Scientist: The target is thymidylate synthase from Aurantiacibacter: MTSVNIETKSKITKTDDCVETVVDEELVLMNIVSGVFYSLKDTGRRAWELLEGEQTFGALVDAMCSEYDVAEQTCRTELAKLIGDLEERSLVQVG

The starting antibody Fv, with heavy (HC) and light (LC) chains each numbered sequentially, is: VH: QVQLQESGAELVRPGASVKLSCKASGYSFTGALLNWVKQRPGQGLEWIGNIRASYGDTNYNQKFKDKATLTVDKSSNTAYIQLSSPTSEDSAVYYCTRIRRGKSYWGQGTTLTVSA VL: DIQLTQSPALMSASPGEKVTMTCSASSSVLFIYWYQQKPRSSPKPWIYLTSKLASGVPARFSGSGSGTSYSLTISSMEAEDAATYYCQQIRGPVITFGGGTKLELK

A model of the two together, with the target as the first chain:
């Protein structure tokens, strides 16, 4: 899977490897196996919060577009980039 | 909460292949990294290897590379360890373990006895 | 592979004594996990992410350390604390355990 394209019905699942902490109002994710970090704030943090349990990419897009009043294609593009970044760090997996 | 239910105790003859199972519940299996640990009577803990449920990729302790084969069945949320050509040295308790979001979880252990 | 050396292998403490045992790594690790095991029982998660107590673990236990040097401390020994304690590193790709510290009630 790459950061370019994620199908609407793809399931996004948080991996075991992630620990979360808040530093200066940012959500900091750490992969406890590799030690890599990824910081989320504002909309990225909210997207992460919406990934509790199993979530399809389409459902994530719908929820975020509803909350932030943004064009669907822009929302889809930005979320696909975010999910790709998280997958590269083994913080999520895309099914 | 995470639960790891392992298969029951096994008594096998030397050379008879054996497959132990670990059913995971409580959280998504597709995000899981499942580990297997061996403990002989009166001995310490030895890590055998792990498997990522989503991708099926494995890491093995070199000592166990020719002894153990780890697999998963995503449809049943179950991880397996298969031991080839068991000998008395393989008599031990085998634990399935998982670390999720920093916390460690262990199955109850499966006792394997390899008898002559 | 990262080797974990626990010291001492065997120790005794009287009720009320402070107990400290160590886990040394052959190269730097991110976190150490600790497990308590009593005879004929499975290992129990005890301390995770170096310093966090697992559910049900008494507050007299603590974990600390960084890099290559880690410790488990009991502020005041109780009879129920007699057990073998194992440390574990999770940096991978090969996971290792220490050889254990057996703590006996004196």
């Amino acid at each position: 899977m790459t950061s370019v394209n994620i199908e609407t019905k793809s399931k996004i699942t948080k991996t075991d490897d992630c620990v979360e902490t808040v530093v200066d109002e940012e959500l900091v994710l750490m992969n406890i196996v590799s030690g890599v970090f990824y910081s989320l704030k504002d909309t990225g943090r909210r997207a992460w919060e919406l990934l509790e349990g199993e979530q399809t990419f389409g459902a994530l897009v719908d929820a975020m577009c509803s909350e932030y009043d943004v064009a669907e294609q822009t929302c889809r593009t930005e979320l696909a980039k975010l999910i790709g970044d998280l997958e590269e760090r083994s913080l999520v997996q895309v099914g | 909460q995470v639960q790891l239910q392992e298969s029951g105790a096994e008594l096998v003859r030397p050379g008879a292949s054996v497959k132990l199972s670990c059913k995971a519940s409580g959280y998504s299996f597709t995000g899981a990294l499942l580990n297997w640990v061996k403990q002989r009577p009166g001995q310490g803990l030895e890590w055998i290897g792990n498997i990522r449920a989503s991708y099926g990729d494995t890491n093995y302790n070199q000592k166990f590379k020719d002894k153990a084969t780890l697999t998963v069945d995503k449809s049943s949320n179950t991880a397996y360890i298969q031991l080839s050509s068991p000998t008395s040295e393989d008599s031990a308790v085998y634990y399935c373990t998982r670390i999720r979001r920093g916390k460690s979880y262990w199955g109850q252990g499966t006792t394997l006895t390899v008898s002559a | 592979d990262i080797q974990l050396t626990q010291s001492p292998a065997l120790m005794s403490a009287s009720p009320g004594e402070k107990v400290t045992m160590t886990c040394s790594a052959s190269s730097s690790v991110l976190f150490i996990y600790w497990y308590q095991q009593k005879p004929r029982s499975s290992p129990k998660p005890w301390i995770y992410l170096t310093s966090k107590l697992a559910s049900g673990v008494p507050a007299r236990f603590s974990g600390s350390g960084s890099g290559t040097s880690y410790s488990l401390t009991i502020s005041s020994m109780e009879a129920e604390d007699a057990a073998t304690y194992y440390c574990q590193q999770i940096r991978g790709p090969v996971i290792t355990f220490g050889g254990g510290t057996k703590l006996e009630l004196k």

Colleague: All structures and binding outcomes here come from computed predictions of the interface, not measurements.

Scientist: HC Ser54, in CDR-H2, rests against target Gln93. What does Ser54 to Gly do?

Colleague: It ranks higher and becomes the working design. Glycine only grazes Gln93, so the benefit may come from extra room or backbone freedom.

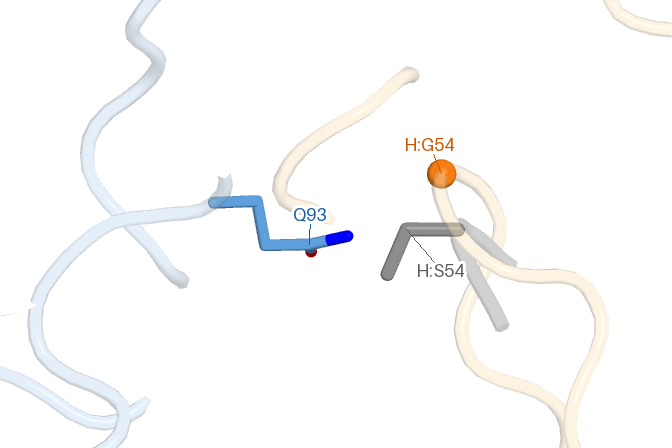
HC Ser54 to Gly beside target Gln93, with the old side chain gray, the new orange and target residues blue. Here and below, any dashes link polar atoms that lie close in one sampled model; the discussion ignores those that don't recur across predictions.

Scientist: HC Leu33, in CDR-H1, hydrogen-bonds through its backbone to target Asp16. How about Leu33 to Phe?

Colleague: That variant is expected to be a much weaker binder, with no reliable pose. The rigid ring may crowd the loop's approach to Asp16.

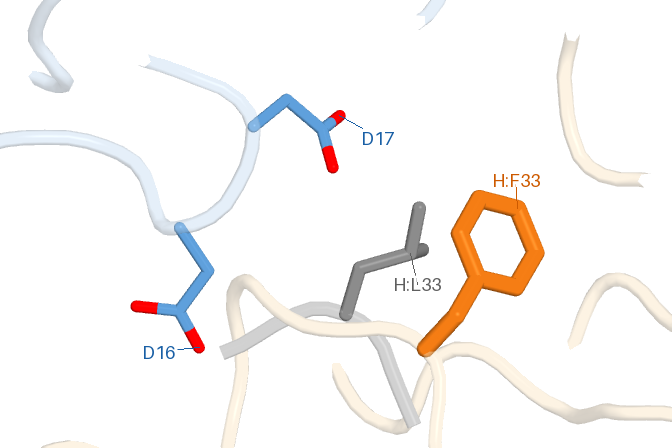
HC Leu33 to Phe near target Asp16 and Asp17.

Scientist: Take HC Tyr55 to Ala, Arg100 to His and Gly102 to Ala, plus LC Gly92 to Arg. Tyr55 hydrogen-bonds to target Glu87 and the Val94 backbone and leans on Gln93, while Arg100 lies against Asp16. Gly102 skims target Val19 and Ile32, and Gly92 skims Val33.

Colleague: Together they rank far lower. His100 hydrogen-bonds to Asp16, Ala102 meets Val19, and Arg92 contacts Val33 and pairs with Asp17. However, Ala55 loses the tyrosine's hydrogen bonds, and HC Arg101 loses its backbone bond to Asp16. Those losses may outweigh the gains, but no single replacement can be blamed.

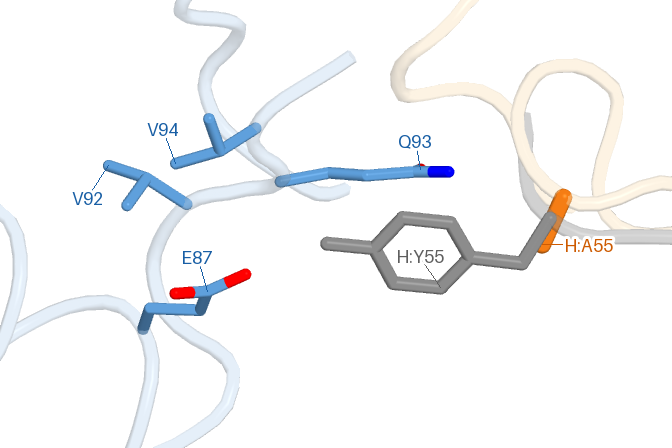
HC Tyr55 to Ala near target Glu87, Val92, Gln93 and Val94.

Scientist: HC Arg98, in CDR-H3, presses against target Asp16 in a salt bridge. What happens with Arg98 to Glu?

Colleague: The modelled interaction gets weaker. Two negative charges now sit close together, so repulsion probably takes the place of attraction.

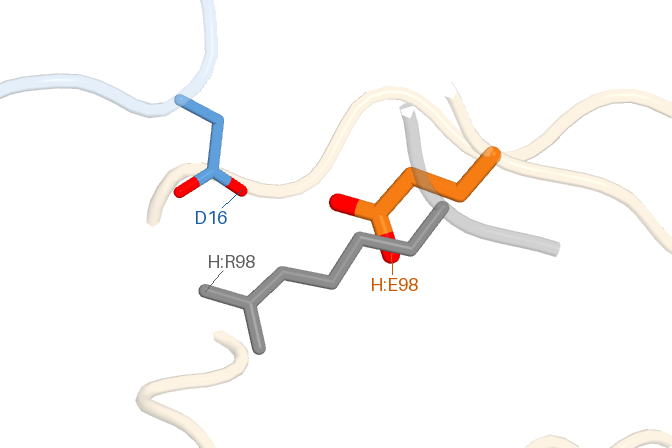
HC Arg98 to Glu beside target Asp16.

Scientist: And LC Leu49 to Asp? That CDR-L2 leucine lightly touches target Ile32.

Colleague: It is expected to hurt. Aspartate keeps no stable contact, plausibly because a short, charged side chain is a poor partner for isoleucine.

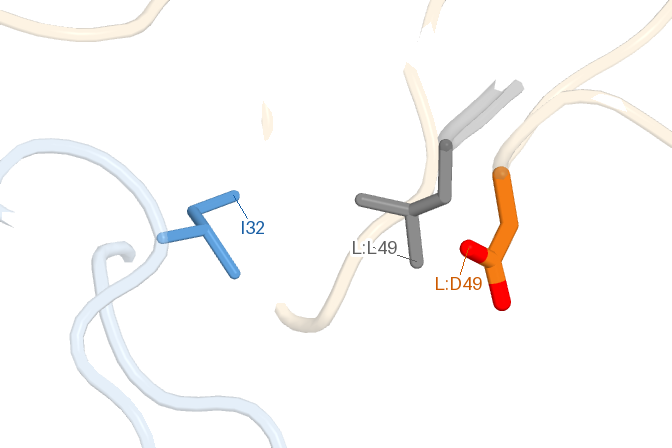
LC Leu49 to Asp near target Ile32.

Scientist: Consider HC Ser28 to Ile, Arg52 to Asn and Gly102 to Ala, with LC Gly92 to Arg. Ser28 brushes target Thr13 and Glu54, and Arg52 forms a salt bridge with Asp17 and contacts Gln93. The glycines skim Val19, Ile32 and Val33 as before.

Colleague: This ranks much lower, and no trustworthy pose emerges. Removing the charge that pairs with Asp17 could contribute, though the four effects cannot be separated.

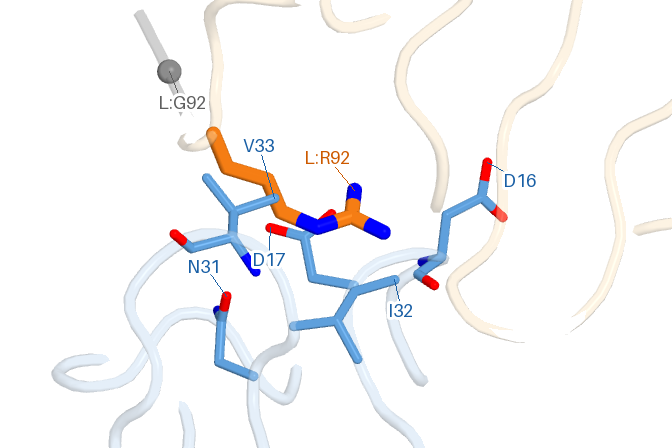
LC Gly92 to Arg, overlaid on the working design's pose, near target Asp16, Asp17, Asn31, Ile32 and Val33.

Scientist: LC Ile90, in CDR-L3, nestles against target Ile32. What about Ile90 to Val?

Colleague: The ranking hardly moves, so the working design keeps isoleucine. Valine makes only faint contact with Ile32 and Val33, but a slightly smaller hydrophobic residue seems tolerated.

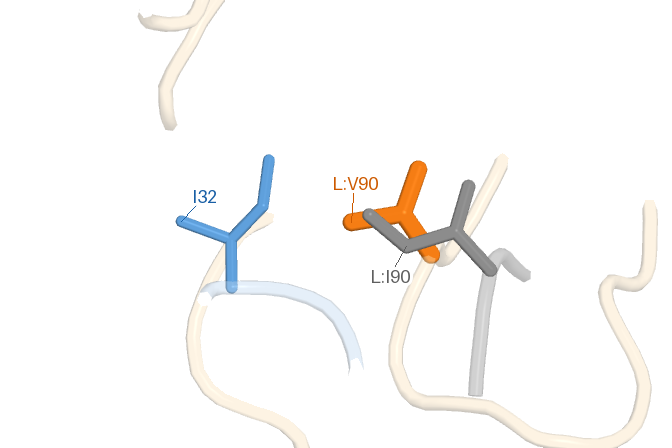
LC Ile90 to Val beside target Ile32.

Scientist: What does HC Arg52 to Leu do alone, given that CDR-H2 arginine's contacts with target Asp17 and Gln93?

Colleague: The modelled interaction gets much weaker. The antibody adopts a different pose, with Leu52 against target Val33. Leucine cannot form the salt bridge, which suggests that pairing helps set the orientation.

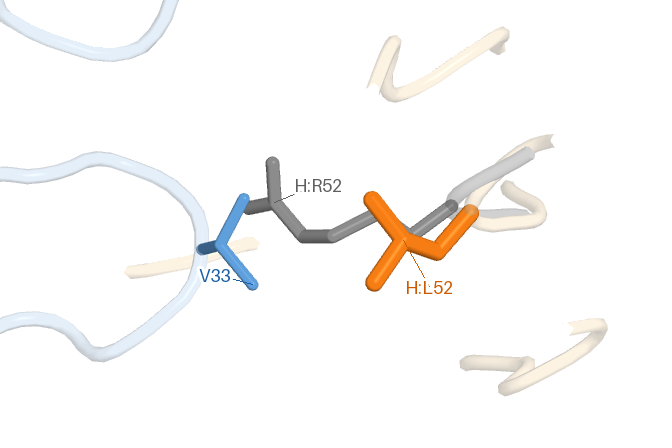
HC Arg52 to Leu near target Val33, with the previous binder overlaid on the new pose.

Scientist: HC Thr30, in CDR-H1, hydrogen-bonds to target Glu54. How does Thr30 to Leu fare?

Colleague: It is expected to help, and it carries forward. The hydrogen bond goes, while leucine lightly touches Lys11, Thr13, Glu54 and Gln93. Its longer reach may cover more surface, although such slight contacts don't fully explain the gain.

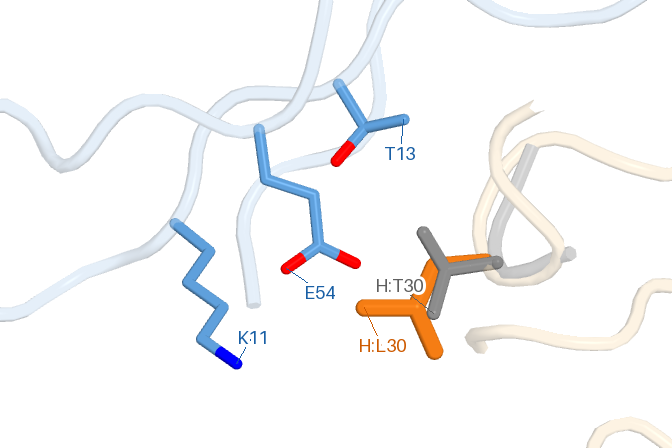
HC Thr30 to Leu near target Lys11, Thr13 and Glu54.

Scientist: Suppose we combine HC Leu30 to Thr, Ala32 to Thr and Gly54 to Ser with LC Ile95 to Trp. Leu30 has those light contacts, Ala32 grazes target Asp16, Gly54 grazes Gln93, and Ile95 has no lasting contact.

Colleague: The variant ranks far lower. Ser54 rests on Gln93 and hydrogen-bonds to it, both threonines touch the target only faintly, and Trp95 stays clear. Reversing two earlier gains probably costs something, and the added bulk at HC 32 or LC 95 might too.

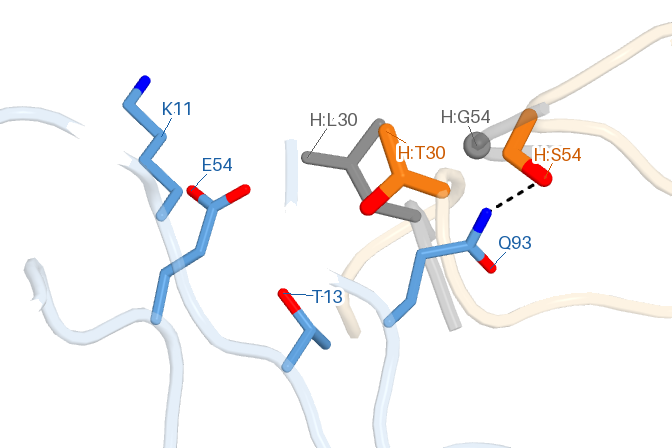
HC Leu30 to Thr and Gly54 to Ser near target Lys11, Thr13, Glu54 and Gln93.

Scientist: What about HC Ser28 to Ala, Leu33 to Asn, Asp57 to Lys and Arg101 to Gly? Ser28 brushes target Thr13 and Glu54, and Asp57 has no stable contact. Leu33 and Arg101 both bond to Asp16 through their backbones. Arg101 also pairs with Glu52 but sits near the like-charged Lys14.

Colleague: This is expected to be a stronger binder and becomes the working design. Asn33 and Gly101 keep the backbone bonds, Ala28 touches only lightly, and Lys57 stays away. HC Phe29 and Leu30 gain backbone hydrogen bonds to target Glu54, which Leu30 now also lies against. A better-seated CDR-H1 and less repulsion from Lys14 may outweigh the lost Glu52 salt bridge, but the credit belongs to the group.

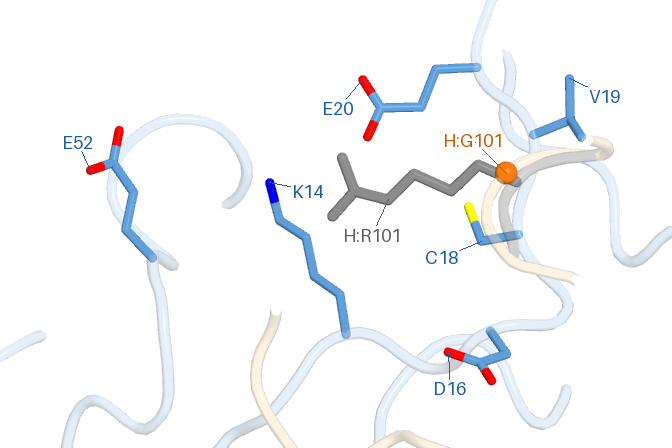
HC Arg101 to Gly near target Lys14, Asp16, Cys18, Val19, Glu20 and Glu52.

Scientist: LC Ile32, in CDR-L1, has no consistent contact with the target. What comes of Ile32 to Val?

Colleague: It ranks about level and is not kept. Valine also stays off the target, which probably explains the indifference.

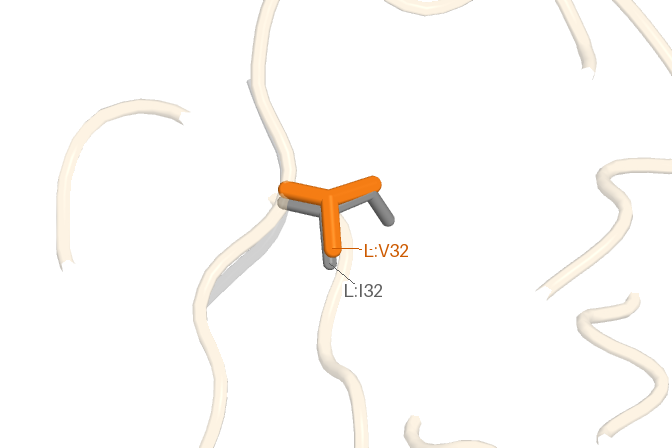
LC Ile32 to Val, with no target residue near enough to draw.

Scientist: And HC Ala32 to His, where the CDR-H1 alanine just reaches target Asp16?

Colleague: That is expected to hurt badly, and no dependable pose is found. A ring may not fit between the neighbors whose backbones hold Asp16.

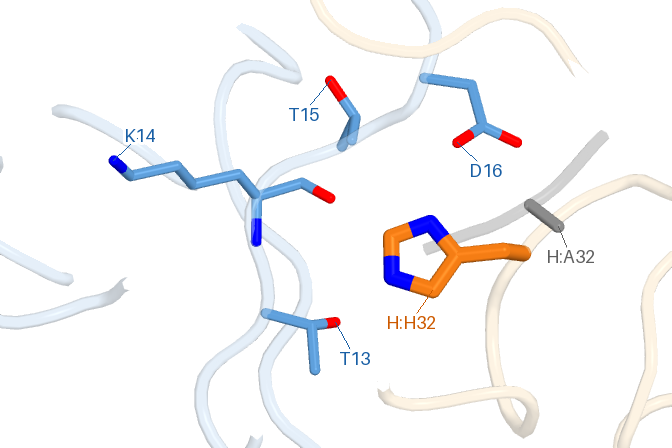
HC Ala32 to His near target Thr13, Lys14, Thr15 and Asp16.

Scientist: HC Tyr55, in CDR-H2, hydrogen-bonds to target Glu87 and leans on Gln93. What does Tyr55 to Ser change?

Colleague: The modelled interaction is about as strong, and tyrosine stays. Serine loses the Glu87 bond and only skims Gln93, so those contacts appear dispensable here. That also cautions against blaming Ala55 for the earlier combination's drop.

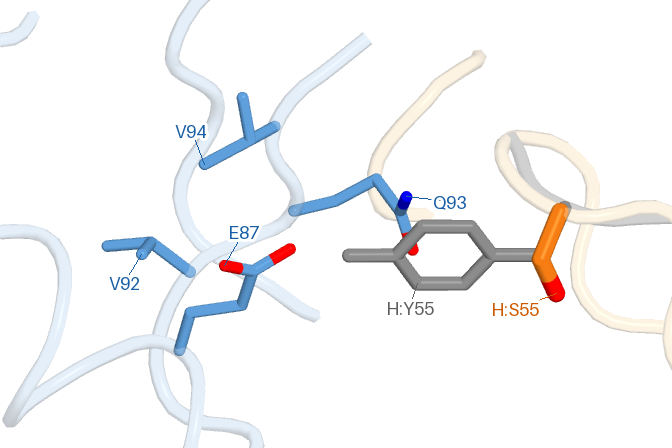
HC Tyr55 to Ser near target Glu87, Val92, Gln93 and Val94.

Scientist: How about HC Gly54 to Gln, where glycine grazes target Gln93?

Colleague: It ranks lower. The glutamine settles against Gln93, but HC Phe29 and Leu30 lose their backbone bonds to target Glu54, and Leu30 loses its packing against Lys11. A side chain here may nudge CDR-H1 away, consistent with glycine also outranking serine.

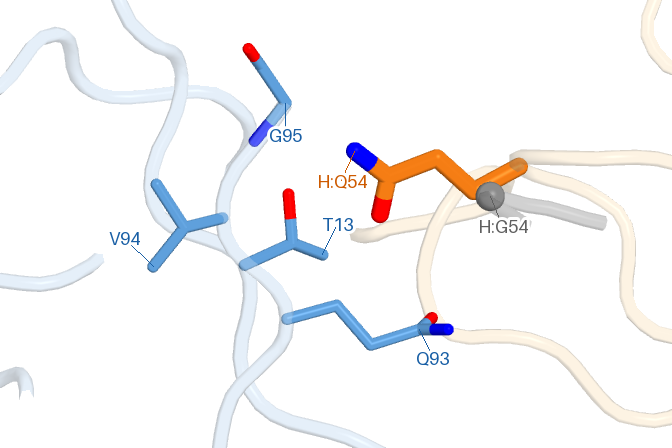
HC Gly54 to Gln near target Thr13, Gln93, Val94 and Gly95.

Scientist: Which design is best overall?

Colleague: The one carrying HC Ser28 to Ala, Thr30 to Leu, Leu33 to Asn, Ser54 to Gly, Asp57 to Lys and Arg101 to Gly, with LC unchanged. It ranks far higher than the start and has a confidently predicted interface: VH: QVQLQESGAELVRPGASVKLSCKASGYAFLGANLNWVKQRPGQGLEWIGNIRAGYGKTNYNQKFKDKATLTVDKSSNTAYIQLSSPTSEDSAVYYCTRIRGGKSYWGQGTTLTVSA VL: DIQLTQSPALMSASPGEKVTMTCSASSSVLFIYWYQQKPRSSPKPWIYLTSKLASGVPARFSGSGSGTSYSLTISSMEAEDAATYYCQQIRGPVITFGGGTKLELK

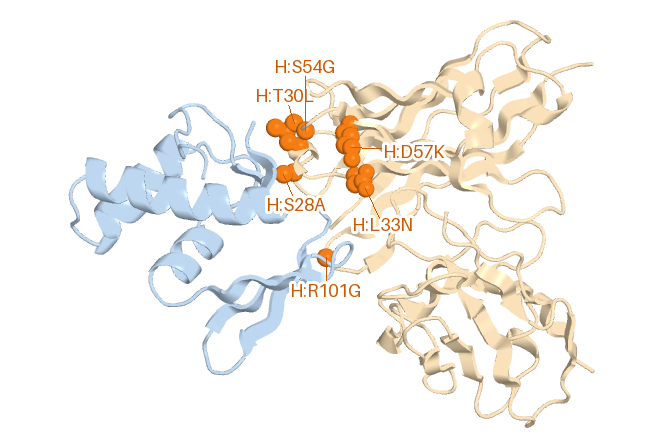
The final complex, with the target pale blue, the binder pale orange and side chains that differ from the start as orange spheres.

Scientist: So what does this target want from a binder?

Colleague: The predictions favor positive charge facing its acidic loop: HC Arg98 and Arg100 on Asp16, and Arg52 on Asp17. Backbone bonds from HC Gly31, Asn33 and Gly101 also hold Asp16. They favor leucine at HC 30, against target Lys11, Thr13 and Glu54, and glycine at HC 54. Target Ile32 suits hydrophobic partners, namely LC Phe31, Leu49 and Ile90, with valine tolerated at 90.

They disfavor rings at HC 32 or 33, acidic residues at HC 98 or LC 49, and losing the charge at HC 52. Added contact with target Gln93 brings no predicted benefit, and the bond to Glu87 appears optional.